Tuning a nanobody against an acyl carrier protein

The target is the acyl carrier protein of the actinomycete Act minimal polyketide synthase, which holds the growing polyketide chain.

Target sequence: MSTLDMPRLKEIMRATADEDTDVDWEGDLLDQPFTDMGFDSLAVLEIATSIQQRFGLVMPDEVVAELTTPRSVIDYVNAHRPATA

Starting nanobody: QVQLQESGGGLVQAGGSLRLSCKASGITKTISLFTWYRQAPGKERELVALIFDAGNKYTVDSVKGRFTISRDNVQNTVYLEMNNLKPEDTAVYYCNAYVREENENYWGQGTQVTVSS

The two are predicted to dock like this:
Amino acid sequence: MSTLDMPRLKEIMRATADEDTDVDWEGDLLDQPFTDMGFDSLAVLEIATSIQQRFGLVMPDEVVAELTTPRSVIDYVNAHRPATA
Amino acid sequence: QVQLQESGGGLVQAGGSLRLSCKASGITKTISLFTWYRQAPGKERELVALIFDAGNKYTVDSVKGRFTISRDNVQNTVYLEMNNLKPEDTAVYYCNAYVREENENYWGQGTQVTVSS
Repeated sequence: MSTLDMPRLKEIMRATADEDTDVDWEGDLLDQPFTDMGFDSLAVLEIATSIQQRFGLVMPDEVVAELTTPRSVIDYVNAHRPATA
Repeated sequence: QVQLQESGGGLVQAGGSLRLSCKASGITKTISLFTWYRQAPGKERELVALIFDAGNKYTVDSVKGRFTISRDNVQNTVYLEMNNLKPEDTAVYYCNAYVREENENYWGQGTQVTVSS
């Protein structure tokens, strides 16, 4: 069972990023809104699509709209995976 | 030890209202995400609503406008205000608390909601 962590999320974000995104990849991104890093709503949906495919979970578009920071994405993904006893 | 206790369920006539509560005890760390699920007989458990510690929240389309999720971070309690209840809302309602610092999910035992016509 894999968990999502910031290094894994950075891989997904980097794959979605283009030349116009402004990300300090070595900085602390957890509470930085995606929009402050240059990810618009479509880019965040692409990130969510990649997560759904890798983790096999459902992320409705309306939920994705509420996931404004990397922290919120990580929390949602890890909350909706099977719990370890 | 961590325990989640749902309350507020019961029998109600269609069009009625109920307010579910779920109090998490034994948790000293921030509950990152509360989620309400429900499971009707013979059906799979389904997401109803969720709310993050920052206050952002989501409610599924089938109950949108009728159910409202809220939380009290001082008392570590999540609520589900259910209005205009319909027979199809009949289910056992479960709360879940996710604690990111522990990477653990905690589940309540469930509370029955029965909506009669």

The site is a mostly helical stretch of the target from Pro60 to Arg81, plus Thr3. Numbering is sequential along each chain, not an antibody scheme. All structures and binding outcomes here are computed predictions, not measurements. Each round mutates the running best nanobody and is compared with it.

Problem 1: L50N changes a CDR2 leucine resting against the target's Tyr76. What happens?

Solution: Predicted affinity is much lower, and no reliable pose emerges. A polar amide is probably a poor substitute for leucine against an aromatic ring.

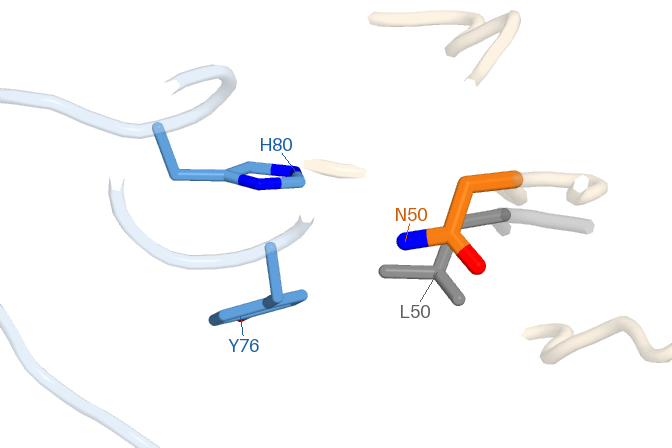
L50N near Tyr76 and His80, with the old side chain gray, the new one orange and target residues blue. Dashes in these pictures mark polar contacts in a single prediction; some don't hold up in repeat predictions, and the text doesn't count them.

Problem 2: What does S32F+F52Y+N103W do? The nanobody's Ser32 grazes the target's Asp75, its Phe52 lies against Leu67 and Ser72, and its Asn103 brushes Thr3, Asn78 and Arg81.

Solution: The modelled interaction gets far weaker, with no dependable pose. Three larger side chains may crowd the interface, but none can be singled out.

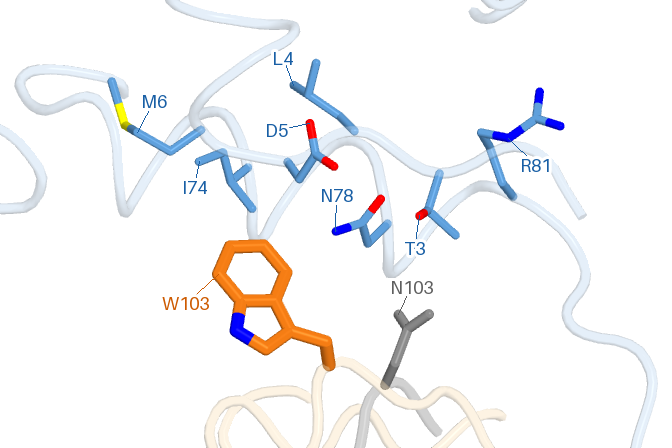
N103W with target residues including Thr3, Asn78 and Arg81.

Problem 3: In CDR3, Asn103 only skims the target's Thr3, Asn78 and Arg81. How does N103D fare?

Solution: Predicted affinity is higher, and N103D joins the running best. The aspartate forms a salt bridge with Arg81. That plausibly helps, although the nanobody's Tyr98 and Asn105 give up some packing and its Asp53 now sits near the target's like-charged Asp75.

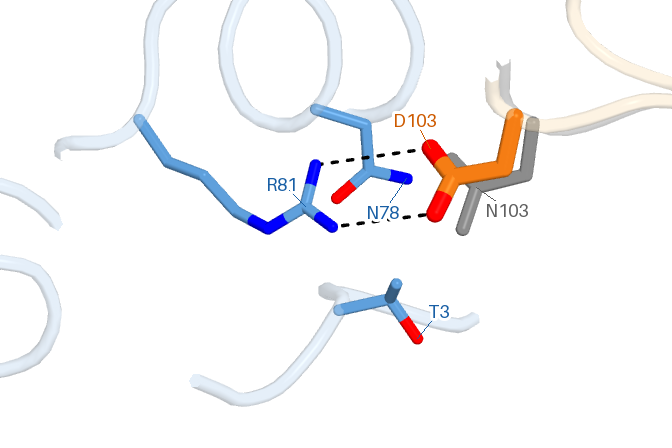
N103D beside the target's Thr3, Asn78 and Arg81.

Problem 4: The nanobody's Phe52 now covers the target's Leu67, Ser72, Asp75 and Tyr76. What follows from F52S?

Solution: Predicted affinity drops sharply, and the pose becomes uncertain. Serine likely lacks the size and hydrophobic surface to cover this patch.

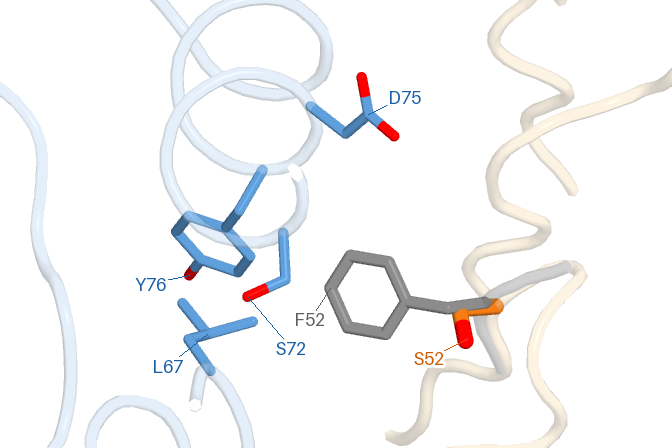
F52S with the target's Leu67, Ser72, Asp75 and Tyr76.

Problem 5: Tyr98, in CDR3, leans on the target's Asn78 and Ala79. What about Y98D?

Solution: The modelled interaction is much weaker, and no convincing pose is found. Losing the ring probably costs packing, and the target's nearby Asp75 may repel the new charge.

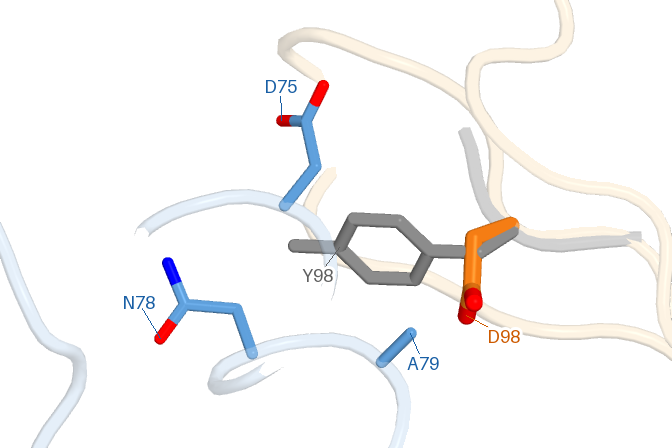
Y98D, laid onto the earlier pose, near the target's Asp75, Asn78 and Ala79.

Problem 6: Ser32, in CDR1, hardly reaches the target's Asp75. What does S32G change?

Solution: The modelled interaction gets stronger, so S32G is kept. Glycine still only grazes Asp75, while the nanobody's Tyr98 replaces its Arg100 in packing against that residue. Removing the hydroxyl may let neighbours settle, but the contacts give no clear explanation.

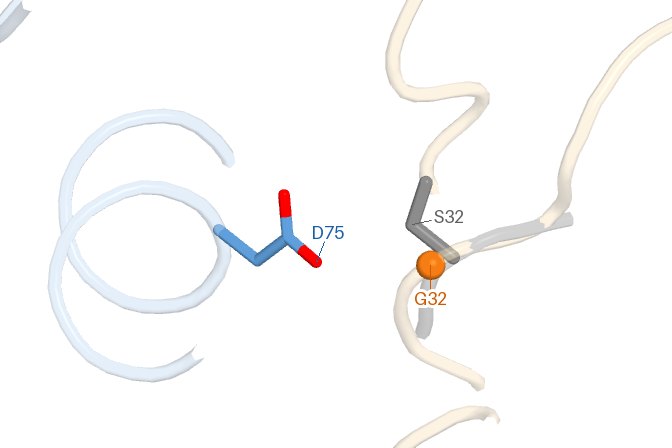
S32G next to the target's Asp75.

Problem 7: Arg100, in CDR3, forms a salt bridge with the target's Asp75 and lies against Arg71 despite their shared charge. What is the effect of R100K?

Solution: Predicted affinity is far lower, with no trustworthy pose. Charge alone seems insufficient. Arginine's flat guanidinium group can stack against another arginine while pairing with a carboxylate, which lysine imitates poorly.

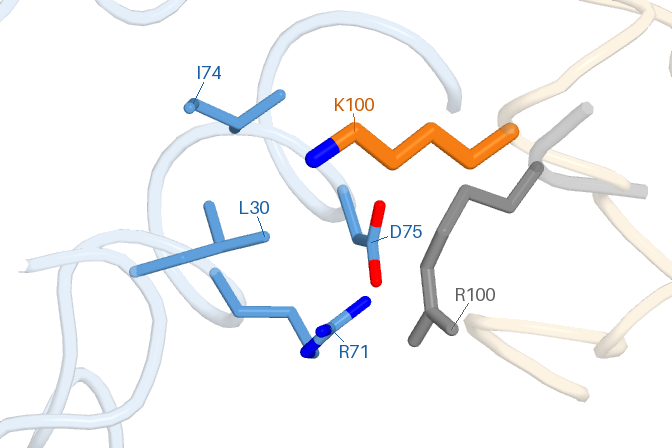
R100K with target residues including Arg71 and Asp75.

Problem 8: How does G32S+R100S+D103N compare? The nanobody's Gly32 skims the target's Asp75, its Arg100 engages Arg71 and Asp75, and its Asp103 hydrogen-bonds to Thr3 and pairs with Arg81.

Solution: The modelled interaction weakens greatly. Both salt bridges vanish, and all three new residues make only glancing contact. The round also undoes both earlier gains, so R100S cannot take all the blame.

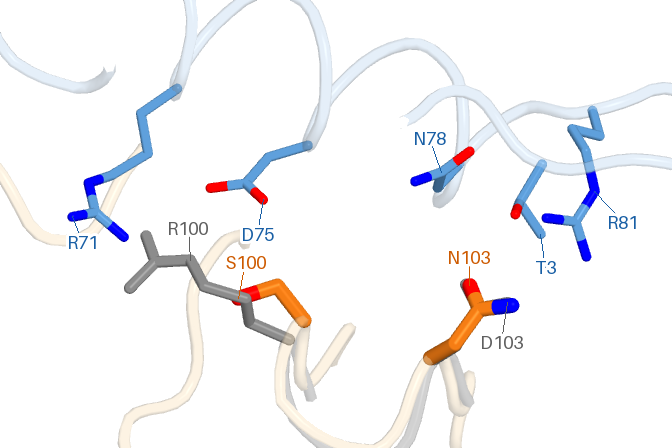
D103N+R100S with the target's Thr3, Arg71, Asp75, Asn78 and Arg81.

Problem 9: The nanobody's Arg100 touches the target's Arg71 and pairs with Asp75. Where does R100N lead?

Solution: To much lower predicted affinity. Asparagine hydrogen-bonds to Asp75 and packs against it, but loses the salt bridge and the Arg71 contact. Together with the lysine result, this suggests that both arginine's charge and its shape matter.

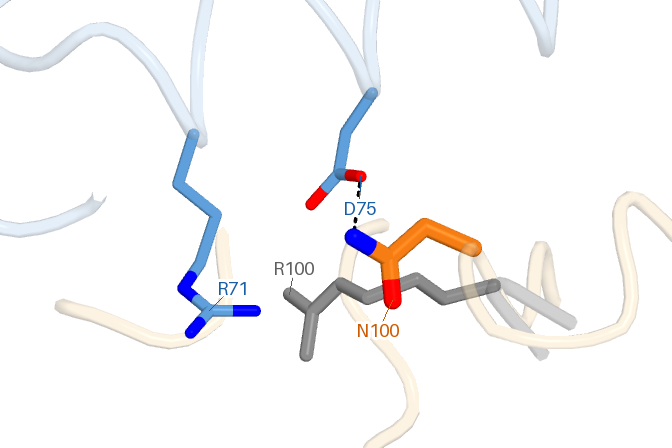
R100N beside the target's Arg71 and Asp75.

Problem 10: What comes of L33H+N56D+Y98F? The nanobody's Leu33 meets the target's His80, its Asn56 hydrogen-bonds to the Glu66 backbone, and its Tyr98 rests on Asp75, Asn78 and Ala79.

Solution: The modelled interaction is far weaker, and no pose is credible. An aspartate near the acidic Glu66 is one suspect, though the three mutations cannot be separated.

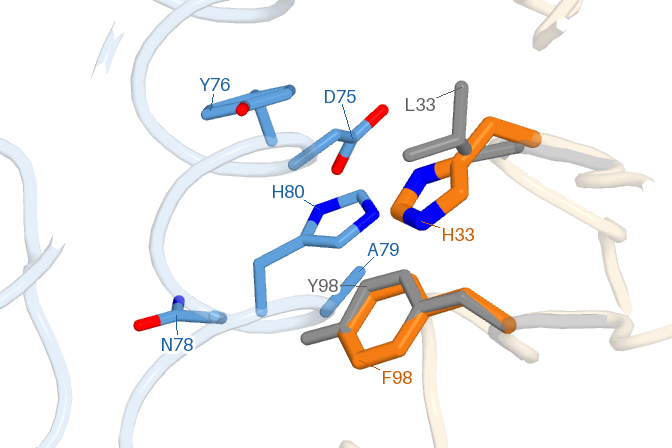
Y98F+L33H, laid onto the earlier pose, near the target's Asp75, Tyr76, Asn78, Ala79 and His80.

Problem 11: The nanobody's Gly32 sits just within reach of the target's Asp75. What does G32R do?

Solution: Predicted affinity falls steeply, leaving no reliable pose. Although arginine complements Asp75 in charge, it may be too bulky here, and the target's Arg71 could repel it.

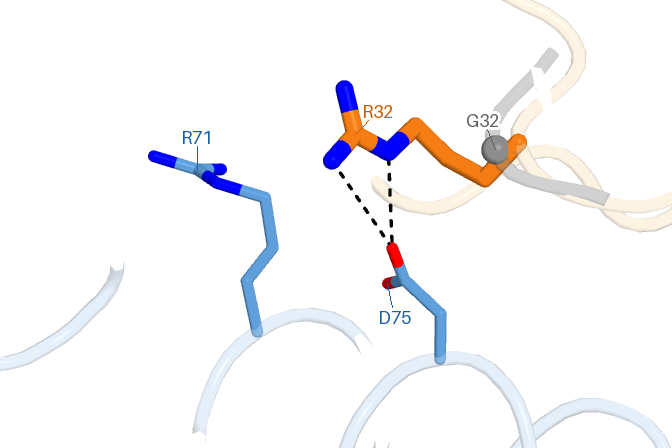
G32R near the target's Arg71 and Asp75.

Problem 12: The nanobody's Asp103 bonds to the target's Thr3 and Arg81. How does D103T turn out?

Solution: Predicted affinity is about the same, and Asp103 stays. Threonine only brushes Asn78 and Arg81, while the nanobody's Asn56 gains packing on Glu66. The salt bridge therefore seems dispensable, and may not fully explain round 3.

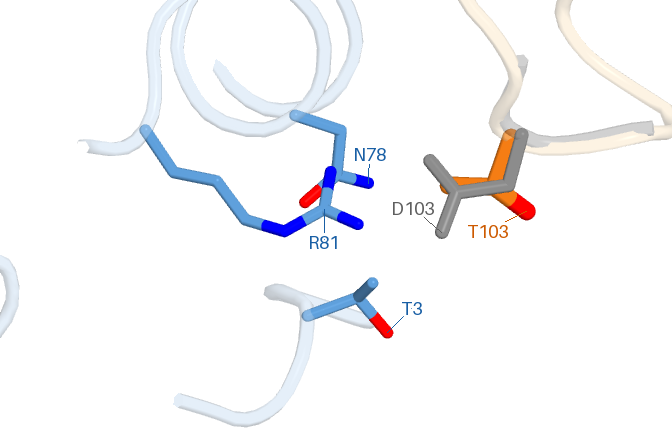
D103T with the target's Thr3, Asn78 and Arg81.

Problem 13: What happens with F52Q+Y98T+R100Y? The nanobody's Phe52 covers the target's Leu67, Ser72 and Tyr76, its Tyr98 meets Asp75, Asn78 and Ala79, and its Arg100 engages Arg71 and Asp75.

Solution: The modelled interaction gets much weaker, and the pose is unresolved. Each position has already proved sensitive alone, so all three mutations may contribute.

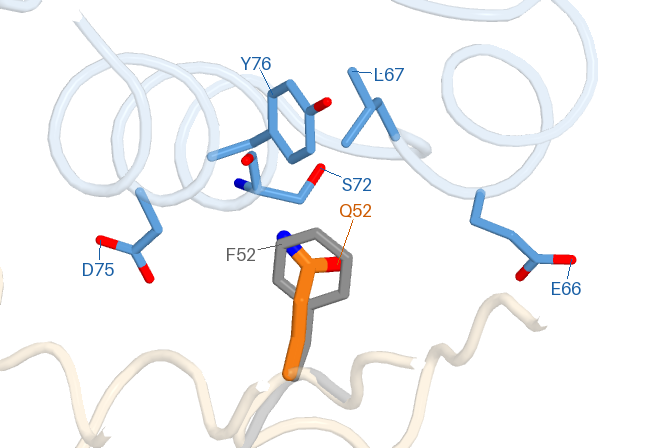
F52Q, laid onto the earlier pose, with target residues including Leu67, Ser72 and Tyr76.

Problem 14: The nanobody's Gly32, Thr35 and Lys57 lightly touch the target's Asp75, His80 and Glu66, respectively. What is the result of G32A+T35Q+K57R?

Solution: Predicted affinity is higher, and all three enter the running best. Ala32 packs against Asp75 and Gln35 hydrogen-bonds to His80, apparently taking over contacts from the nanobody's Tyr98 and Tyr37. Arg57 still only skims Glu66. The credit cannot be divided.

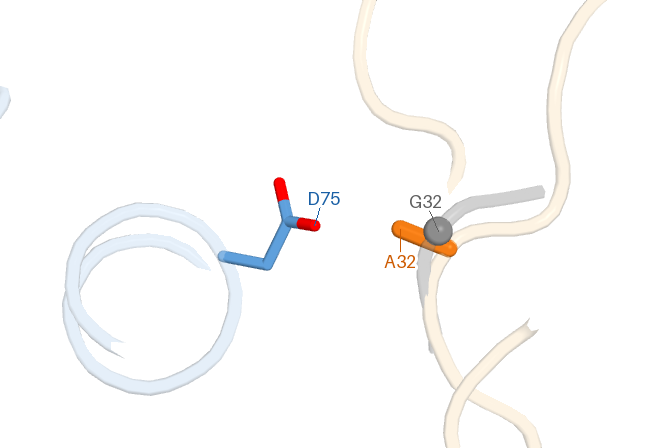
G32A beside the target's Asp75.

Problem 15: How does A32S+Q35T+D103N fare? The nanobody's Ala32 rests on the target's Asp75, its Gln35 bonds to His80, and its Asp103 pairs with Arg81.

Solution: The modelled interaction is much weaker. Thr35 keeps a hydrogen bond to His80, but Ser32 and Asn103 make only faint contact. This is the starting nanobody plus K57R, so that mutation alone seems unable to account for the gains.

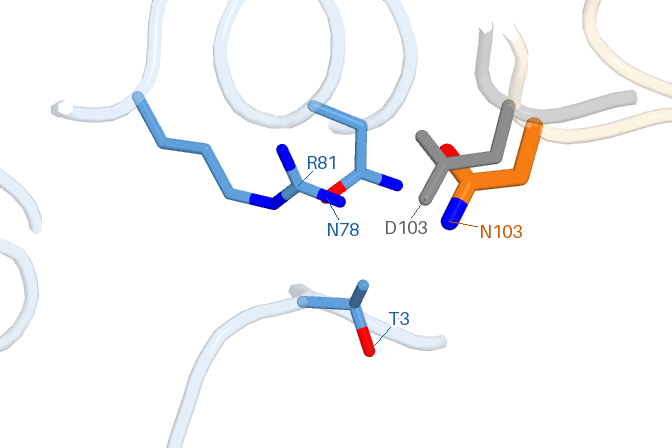
D103N with the target's Thr3, Asn78 and Arg81.

Problem 16: The nanobody's Tyr98 lies across the target's Asn78 and Ala79. What does Y98N bring?

Solution: Far lower predicted affinity. Asparagine keeps only the Ala79 contact. Since it is neutral, the missing ring looks like the cause shared with Y98D.

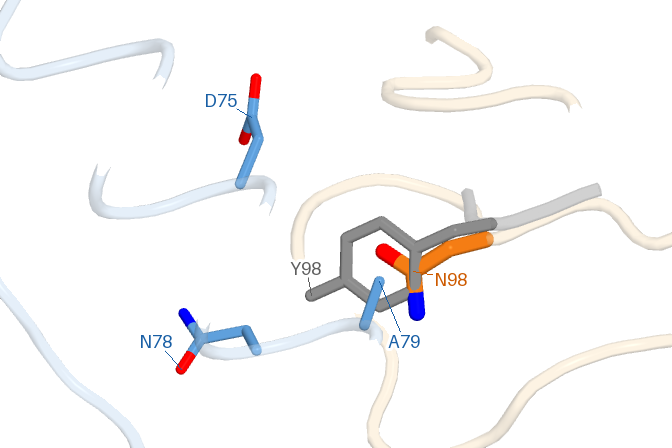
Y98N near the target's Asp75, Asn78 and Ala79.

Problem 17: Tyr58, in CDR2, sits against the target's Glu62 and Val63. What about Y58H?

Solution: The modelled interaction is essentially unchanged, and Tyr58 remains. Histidine touches the same residues, suggesting that a smaller ring is enough here.

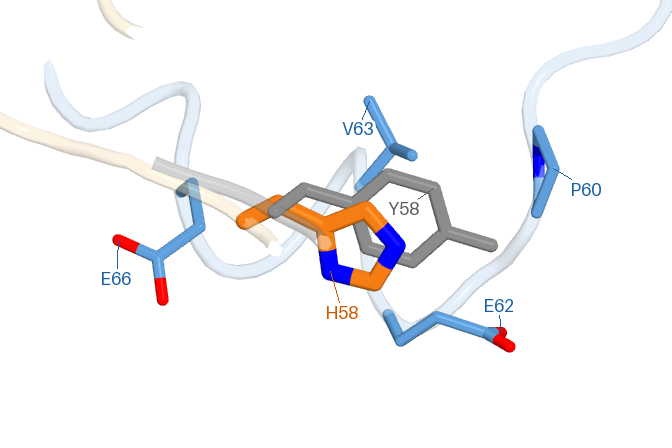
Y58H with the target's Pro60, Glu62, Val63 and Glu66.

Problem 18: What does A32S+R100S+D103G do? The nanobody's Ala32 meets the target's Asp75, its Arg100 engages Arg71 and Asp75, and its Asp103 pairs with Arg81.

Solution: Predicted affinity is much lower. Ser32 still packs against Asp75, but Ser100 hardly reaches it and Gly103 has no lasting contact. Earlier rounds make the loss of Arg100 a likely contributor, though it is not isolated here.

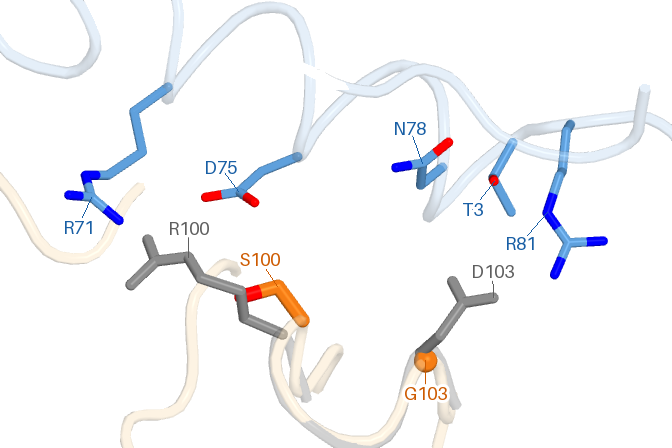
R100S+D103G with the target's Thr3, Arg71, Asp75, Asn78 and Arg81.

The best design comes from round 14 and differs from the start by S32A+T35Q+K57R+N103D. Its predicted affinity is far higher than the starting nanobody's, and its interface is modelled with confidence.

Final nanobody: QVQLQESGGGLVQAGGSLRLSCKASGITKTIALFQWYRQAPGKERELVALIFDAGNRYTVDSVKGRFTISRDNVQNTVYLEMNNLKPEDTAVYYCNAYVREEDENYWGQGTQVTVSS

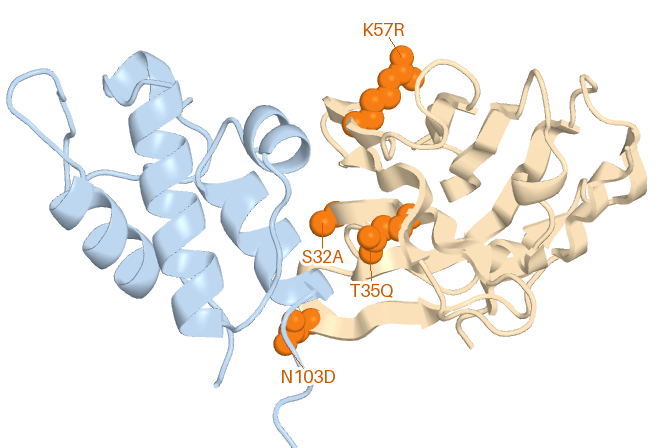
The final complex, with the target pale blue, the nanobody pale orange and side chains that differ from the start as orange spheres.

What does this target want? The predictions favor a hydrophobic centre, with the nanobody's Leu50 and Phe52 covering the target's Tyr76, Leu67 and Ser72. They also favor the ring of its Tyr98 over Asn78 and Ala79, and specifically arginine at position 100, between Arg71 and Asp75.

Around that core, the models prefer glycine or alanine at nanobody position 32, and are compatible with a glutamine at 35 bonding to the target's His80. Position 103 takes aspartate or threonine near Arg81, and position 58 takes tyrosine or histidine against Glu62 and Val63. The predictions argue against small polar replacements at 50, 52 and 98, bulk at 32, and giving up Arg100, even for lysine.